Designing a minibinder against mitochondrial thioredoxin from Strongyloididae

The binder covers a surface of Strongyloididae mitochondrial thioredoxin made of loops and short stretches of helix. This surface includes a tryptophan beside the redox-active cysteines, a segment rich in acidic residues, and a largely nonpolar loop with accessible backbone.

Target sequence: MNNLRRLFTLSSTLAKAYPINNIRNNNFKQIAACRYYSSEVIFTIESSEEFDEKVMNSPYPVLVDFYADWCSPCQQLGPRLEAKVSNLGGQVSLAKINVDEVGNLADEFEISAIPTILGMKNGEVISKFEGMVDDETLDRFIADIVEN

Starting binder, a helical protein of 72 residues: MLFEEMLKSLSPKEREEWRERIVKAYEAGSSAAYFDFKKFMKERFPGVSPEEMSKVVARFMKKVLAEAAAEQ

Folding the sequences together gives this model.
Amino acid sequence: MNNLRRLFTLSSTLAKAYPINNIRNNNFKQIAACRYYSSEVIFTIESSEEFDEKVMNSPYPVLVDFYADWCSPCQQLGPRLEAKVSNLGGQVSLAKINVDEVGNLADEFEISAIPTILGMKNGEVISKFEGMVDDETLDRFIADIVEN
Amino acid sequence: MLFEEMLKSLSPKEREEWRERIVKAYEAGSSAAYFDFKKFMKERFPGVSPEEMSKVVARFMKKVLAEAAAEQ
Repeated sequence: MNNLRRLFTLSSTLAKAYPINNIRNNNFKQIAACRYYSSEVIFTIESSEEFDEKVMNSPYPVLVDFYADWCSPCQQLGPRLEAKVSNLGGQVSLAKINVDEVGNLADEFEISAIPTILGMKNGEVISKFEGMVDDETLDRFIADIVEN
Repeated sequence: MLFEEMLKSLSPKEREEWRERIVKAYEAGSSAAYFDFKKFMKERFPGVSPEEMSKVVARFMKKVLAEAAAEQ
């Protein structure tokens, strides 16, 4: 499999094309305008291929929400995550993964409890929490992923 | 049918014990029984792909919880 994004993300290729301090800030161009629609920022993963495209190869930080329909805490946390992500102007995406539908991804990330939220950046897991958290903890988690 | 064959290979006692654990965990808001069952099934049926195992486990979960709701 060739991944032209991986070749381009070597720091030498597009670093000078961005007029703002942050590679993600070039999303104010025409493609970036589509980024501000909430449906583009929040999406449900239906396959490993979609996960590779939208999460592993994302130029933005991605929160990955592992959930199931029968999981009551998941159903409480999900809307809170969606609301917070929607208010961040495309600085972070939310990828929702139903473990009953795409359970191979749950295996790949060794998920042993739900809800589990991963903070992912540049194809790597950089932070994680399991279970319910209050809004302050959730805000801090998201801020850390966006800023660090 | 892979799902039906795998479940039939479990004894009625095993199926009932897993049903009870899953319902109890569900009522407690815990996902532990789900993941324990998935691990058990992966160990019992090691030749089944991760994708197919997820479908089997999901179908069992839906069946168990639907049956429990009907009993309430």

At the start, helix 3 of the binder lies against target Trp70, Val99 and the loop from Ile111 to Ile114, and its lysines pair with target Asp107. Helix 4 meets target Asn104, Asp100 and Trp70, while helix 2 also reaches the tryptophan. Each candidate is made from, and compared with, the best design so far, called the reference. All structures and binding outcomes here are computed predictions, not measurements.

1. Tyr34Trp, in helix 3, is predicted to impair binding severely. The tyrosine rests against target Trp70 and Val99 and hydrogen-bonds to target Asp100. Tryptophan keeps the same partners, so the contacts do not explain the loss, although its larger ring may fit the space less comfortably. Tyr34 stays.

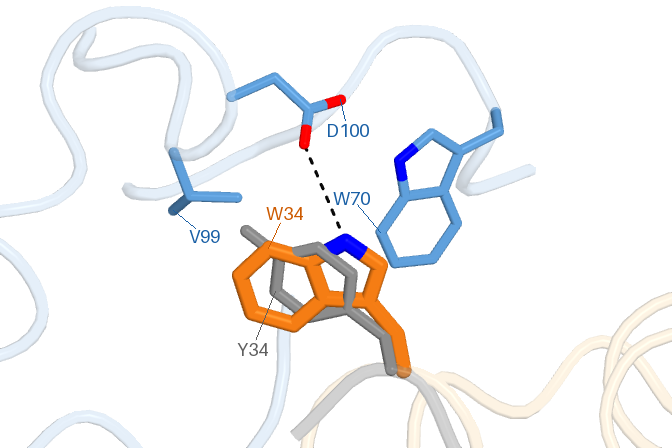
Tyr34Trp beside target Trp70, Val99 and Asp100, with the old side chain in gray, the new one in orange and target residues in blue. Throughout, dashed lines are the polar contacts of just the one model drawn; the discussion ignores those that don't recur across predictions.

2. With Ala58Arg, in helix 4, the candidate comes out far behind in the prediction. Alanine sits against target Asp100. Arginine keeps that contact and adds a hydrogen bond to the aspartate's backbone, but binder Pro50 loses its contact with target Asn104. A long side chain here may shift the helix, however suitable its charge seems. The mutation is dropped.

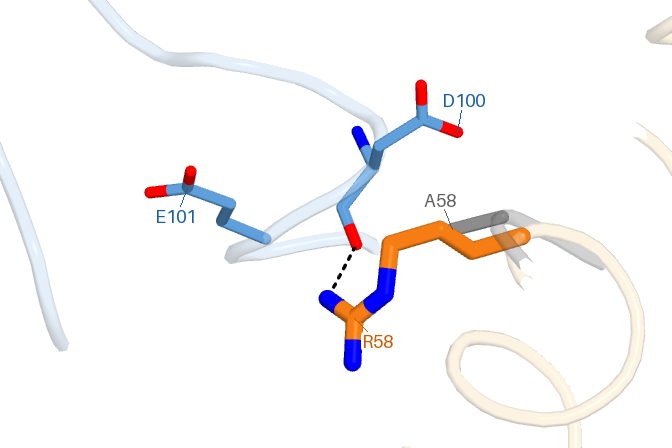
Ala58Arg near target Asp100 and Glu101.

3. Met61Asp, further along helix 4, is predicted to impair binding. Methionine's nonpolar contact with target Trp70 gives way to a hydrogen bond, and binder Pro50 again parts from target Asn104. The bond probably does not repay the cost of stripping water from a carboxylate beside the indole ring. Met61 stays.

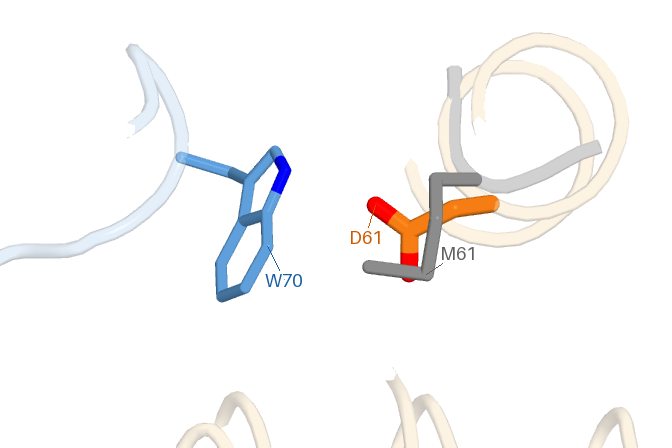
Met61Asp beside target Trp70.

4. Ser31Tyr, in helix 3, puts the candidate far behind in the prediction. Serine fits against target Trp70 and Ile114 and hydrogen-bonds to the Ile114 backbone. With tyrosine, the binder can no longer be placed reliably on the target, which suggests that the site has no room for a ring. The starting design remains the reference.

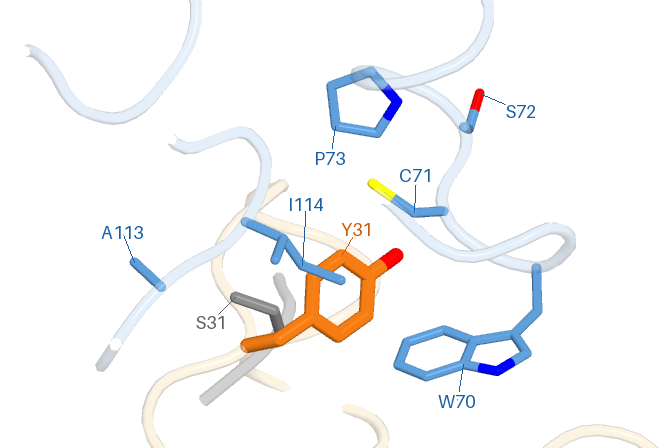
Ser31Tyr among target Trp70, Cys71, Ser72, Pro73, Ala113 and Ile114.

5. Glu51Asn, near the beginning of helix 4, is predicted to improve binding. Glutamate only grazes target Asn104, whereas asparagine lies against it and hydrogen-bonds to its side chain and to the backbone of target Gly103 and Asn104. Binder Ser54 also gains a bond to the backbone of target Val99, while binder Lys38 loses its salt bridge to target Asp107. A short, neutral amide, able to donate and accept hydrogen bonds, appears to suit this polar site. The candidate becomes the reference.

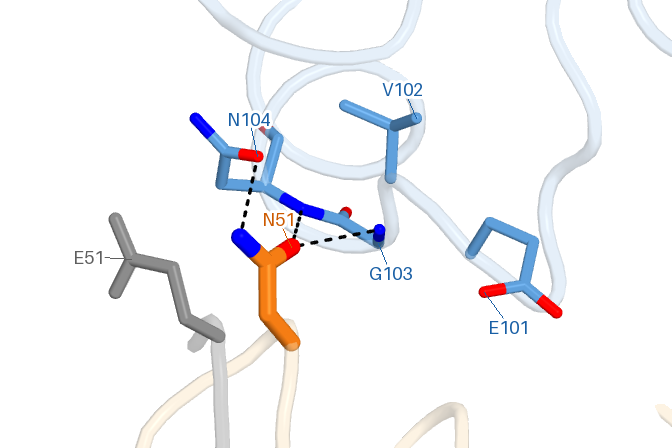
Glu51Asn beside target Glu101, Val102, Gly103 and Asn104.

6. Asn51His and Met61Phe, both in helix 4, together come out far behind in the prediction. Histidine loses the asparagine's hydrogen bonds and scarcely reaches target Asn104, while phenylalanine keeps methionine's contact with target Trp70. Binder Pro50 and Ser54 lose their contacts, though binder Ser31 and Lys38 regain others. Helix 4 seems less well seated, but this candidate cannot apportion the loss between the mutations. Neither is kept.

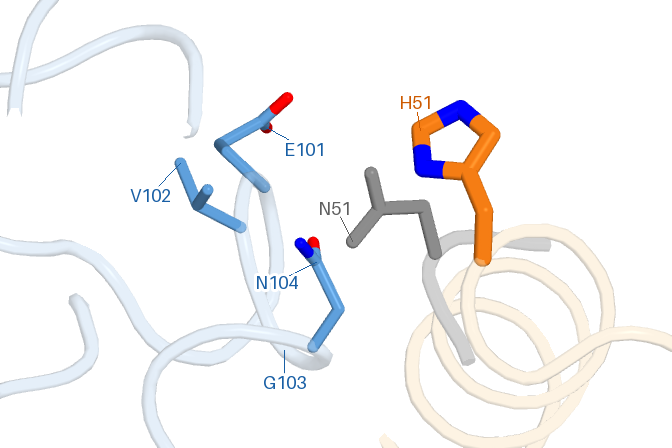
Asn51His beside the target segment from Glu101 to Asn104.

7. Asn51Gln is predicted to impair binding. Glutamine carries the same amide on a side chain one carbon longer, yet it loses the hydrogen bonds to target Gly103 and Asn104 and only brushes the latter. The bond from binder Ser54 to target Val99 also disappears. The amide's exact reach seems to matter, and Asn51 stays.

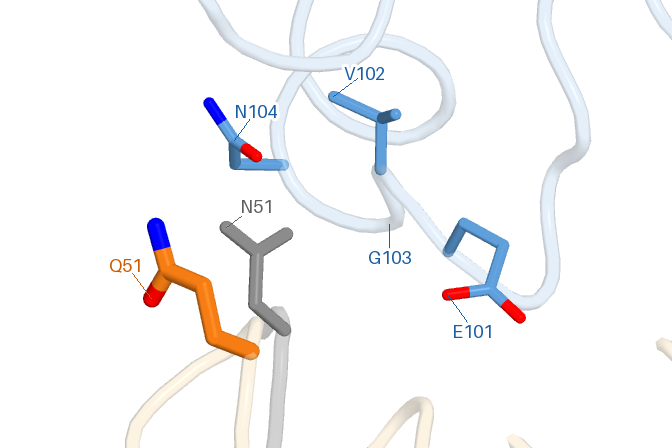
Asn51Gln near target Gly103 and Asn104.

8. Combining Ser31Val in helix 3 with Ser54Gln in helix 4 greatly impairs predicted binding. In the reference both serines hydrogen-bond to target backbone, Ser31 at Ile114 and Ser54 at Val99. The candidate has no dependable modelled position on the target. Valine lacks the hydroxyl and glutamine is much longer, so either could spoil a close fit. Both serines are retained.

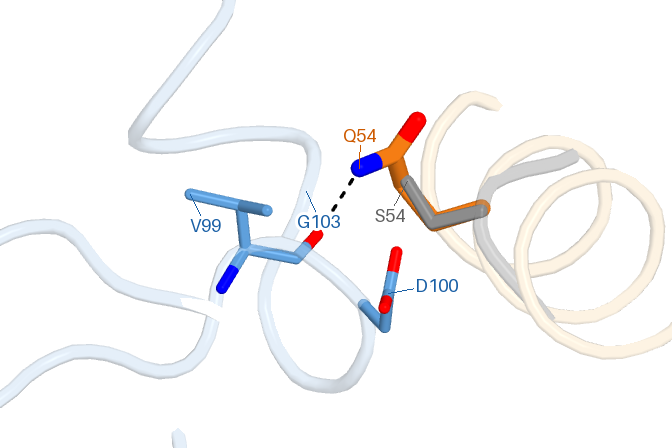
Ser54Gln near target Val99, Asp100 and Gly103.

9. Glu52Asp, in helix 4, comes out ahead in the prediction. The mutation shortens the side chain and preserves its charge. Neither residue makes lasting contact with the target, so the contacts offer no explanation; an indirect effect on the start of the helix is possible. Asp52 joins Asn51 in the new reference.

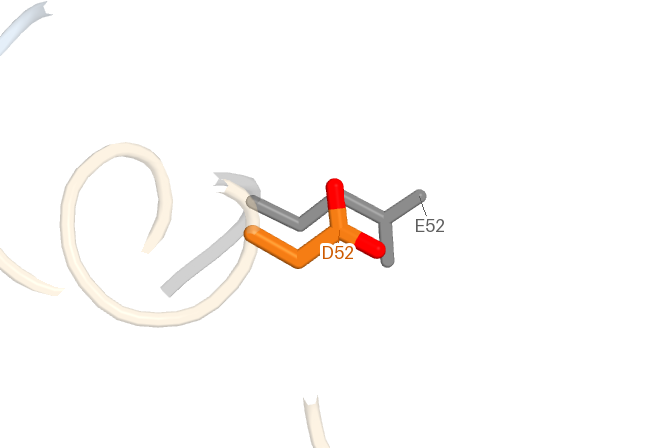
Glu52Asp, with no target residue close enough to be drawn.

10. The helix 4 pair Pro50Thr and Lys55Arg is predicted to impair binding. Threonine keeps proline's contact with target Asn104 and also meets target Gly103. Lysine only skims target Asp100, and arginine does little more, lightly touching Asp100 and Glu101. Binder Ser54 loses its bond to target Val99. Removing the rigid proline may change how the helix sits, but the two effects are not separated. The reference is unchanged.

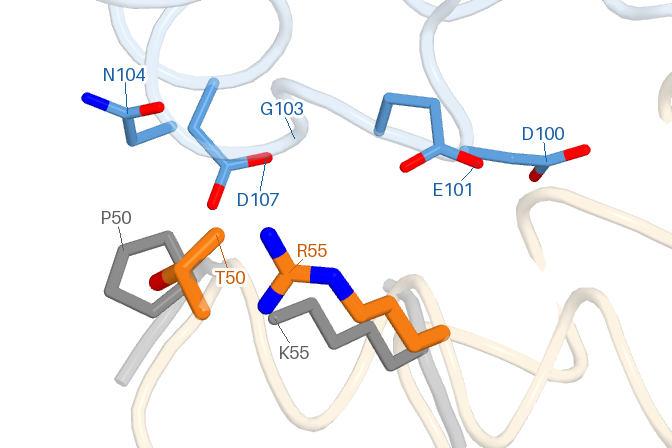
Pro50Thr and Lys55Arg with target Asp100, Glu101, Gly103, Asn104 and Asp107.

11. When Lys55Arg is paired with Ala58Gly, the candidate comes out ahead in the prediction. Arg55 now forms a salt bridge with target Glu101 and hydrogen-bonds to its backbone, while its own main chain bonds to that of target Asp100. Glycine gives up alanine's packing against Asp100 and hardly touches the target. Binder Lys62 gains a salt bridge to target Asp69 and a contact with target Trp70. Losing the methyl group may let helix 4 settle closer, although the credit belongs to the pair. Both mutations enter the reference.

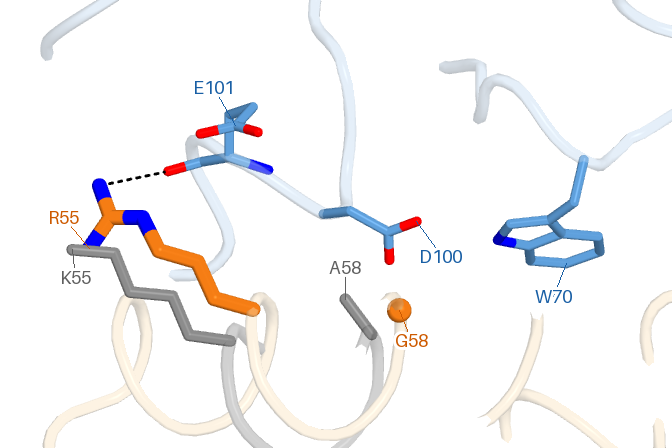
Lys55Arg and Ala58Gly with target Trp70, Asp100 and Glu101.

12. Lys24Ala and Tyr26His, in helix 2, leave predicted binding about the same. Position 24 has no persistent target contact with either residue, and histidine, like the tyrosine in this reference, only brushes target Trp70 and Ser72. Binder Lys62 slips off target Trp70 with little apparent cost. Both mutated positions seem peripheral, and the reference stands.

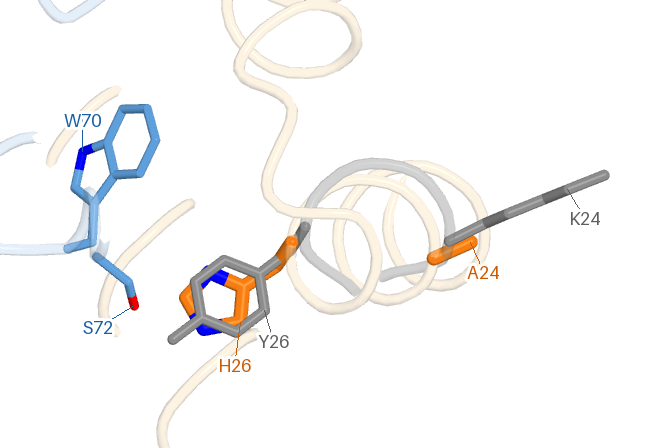
Tyr26His and Lys24Ala with target Trp70 and Ser72.

13. Asn51Tyr falls behind in the prediction. In the reference, asparagine nestles against target Val102 and Asn104 and hydrogen-bonds to target Gly103 and Asn104. Tyrosine makes only glancing contact with target Glu101 and Asn104, presumably because it is too large for the niche. Binder Ser54 switches its bonding from the backbone of target Val99 to that of Asp100 and Gly103, and binder Lys38 regains target Asp107, apparently without making up the loss. Asn51 stays.

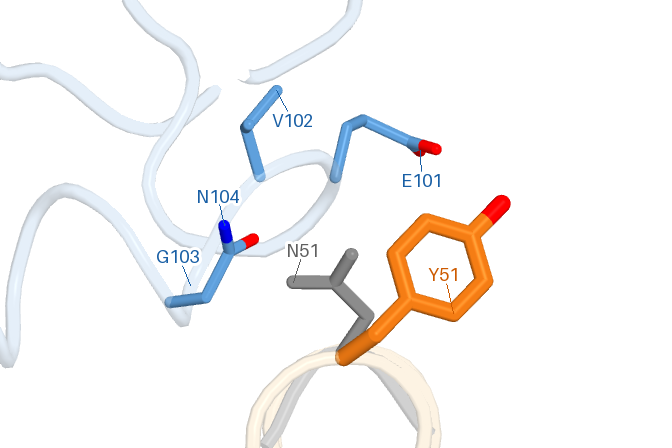
Asn51Tyr beside target Glu101, Val102, Gly103 and Asn104.

14. Gly58Pro is predicted to impair binding severely. Glycine lies just within reach of target Trp70 and Asp100, but with proline no reliable arrangement of the complex emerges. Proline adds bulk and lacks the backbone NH needed within a helix, so it may both crowd the site and distort helix 4. Gly58 is retained.

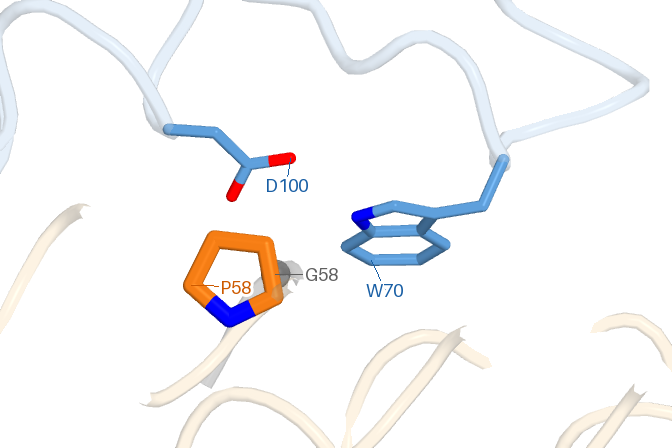
Gly58Pro near target Trp70 and Asp100.

15. Phe35Asn, in helix 3, comes out behind in the prediction. The phenyl ring spans the target loop from Ile111 to Ile114, whereas asparagine meets only Ser112, bonding to its backbone. Binder Tyr34 also loses target Val99 and Asp100. Binder Tyr26 gains bonds to the backbone of target Trp70 and Ser72, and binder Ser31 meets target Ala113, but these seem a poor substitute for broad nonpolar contact. Phe35 stays.

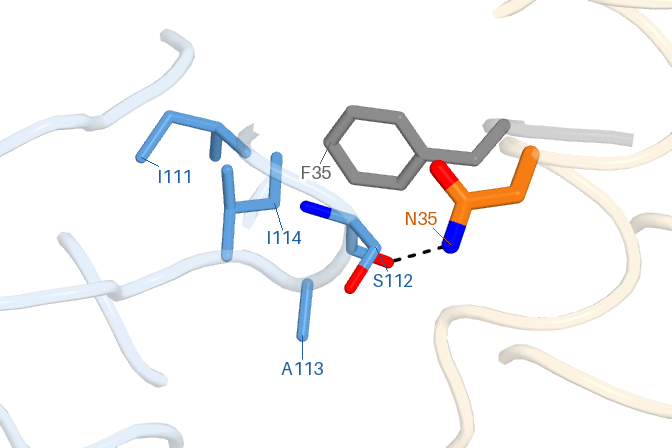
Phe35Asn against target Ile111, Ser112, Ala113 and Ile114.

16. With Val56Gln and Met61Val, both in helix 4, the candidate finishes roughly level in the prediction. Neither residue at position 56 engages the target consistently, and valine at 61 still lies against target Trp70. Binder Ser54 loses its bond to target Val99 and binder Leu65 its contact with Trp70. A smaller nonpolar residue at 61 thus seems tolerable in this pairing, but neither mutation is carried forward.

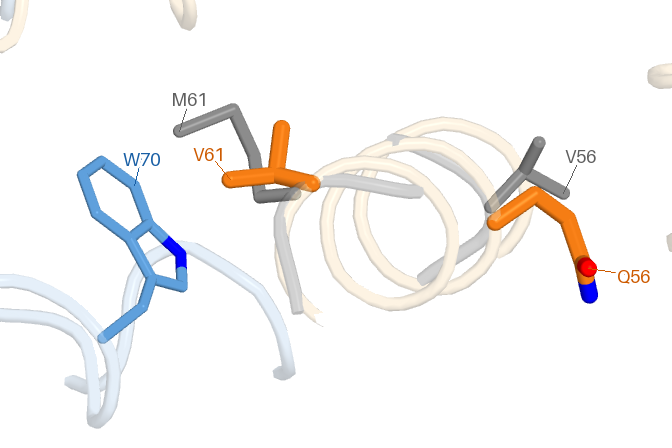
Met61Val and Val56Gln with target Trp70.

17. Gly47Asp, in the loop before helix 4, makes no clear difference to predicted binding. Neither glycine nor aspartate keeps a contact with the target, and the added charge probably faces solvent. The reference is kept.

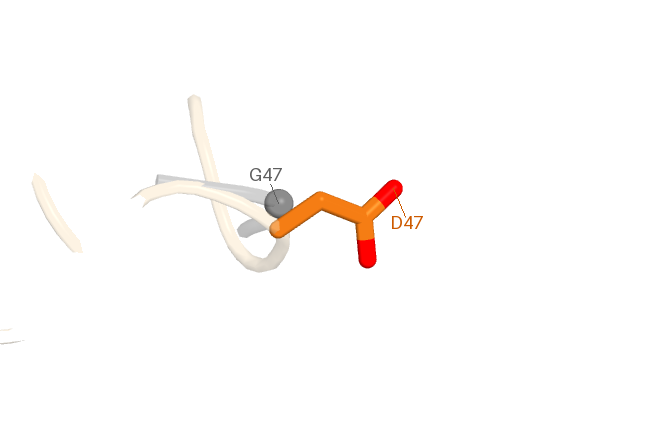
Gly47Asp, with no target residue near enough to be shown.

18. Asn51His on its own is predicted to impair binding. Histidine gives up the contacts with target Val102, Gly103 and Asn104 and only grazes target Glu101. Binder Ser54 and Arg55 lose their bonds to the backbone of target Val99 and Glu101, respectively. Like glutamine and tyrosine, histidine seems unable to reproduce asparagine's fit, and it is not kept. The larger loss in candidate 6 hints that Met61Phe contributes there, though the references differ.

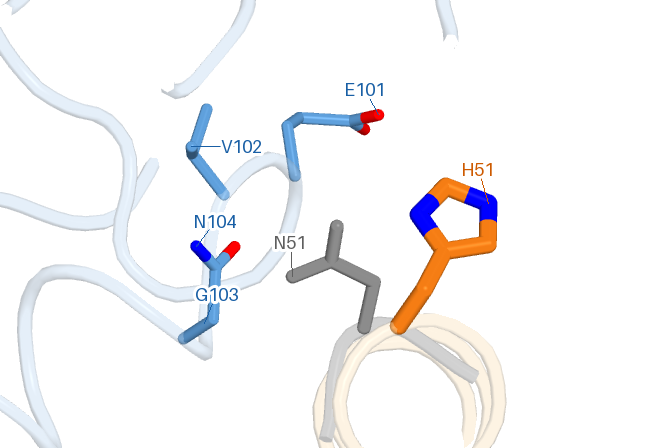
Asn51His with target Glu101, Val102, Gly103 and Asn104.

The best design is candidate 11, which carries Glu51Asn, Glu52Asp, Lys55Arg and Ala58Gly, all in helix 4. It comes out far ahead of the starting design in the prediction, and its interface is modelled with confidence.

Final sequence: MLFEEMLKSLSPKEREEWRERIVKAYEAGSSAAYFDFKKFMKERFPGVSPNDMSRVVGRFMKKVLAEAAAEQ

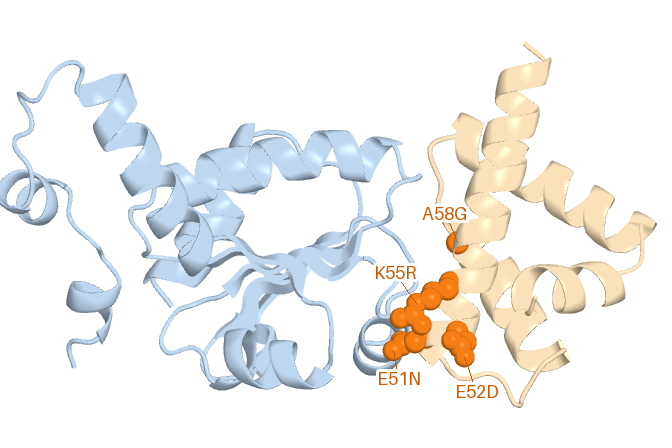
The final complex, with the target in pale blue, the binder in pale orange and side chains that differ from the start as orange spheres.

On helix 3, the predictions favor a small serine at 31 that bonds to the backbone of target Ile114, tyrosine at 34 against target Trp70, Val99 and Asp100, and phenylalanine at 35 across the target loop from Ile111 to Ile114. Binder Lys42 supplies a charge partner for target Asp107, though it is not varied here.

On helix 4, they favor asparagine at 51 for hydrogen bonds to target Gly103 and Asn104, flanked by binder Pro50 and Ser54. Arginine at 55 and glycine at 58 are favored as a pair over target Asp100 and Glu101, and aspartate at 52 for reasons the contacts do not reveal. Target Trp70 is best served by a nonpolar side chain at 61, alongside binder Leu65 and Lys62, which also pairs with target Asp69.

The predictions argue against bulky residues at binder positions 31 and 58, proline at 58, tryptophan at 34, side chains larger than asparagine at 51, and trading the nonpolar contacts at 35 or 61 for hydrogen bonds.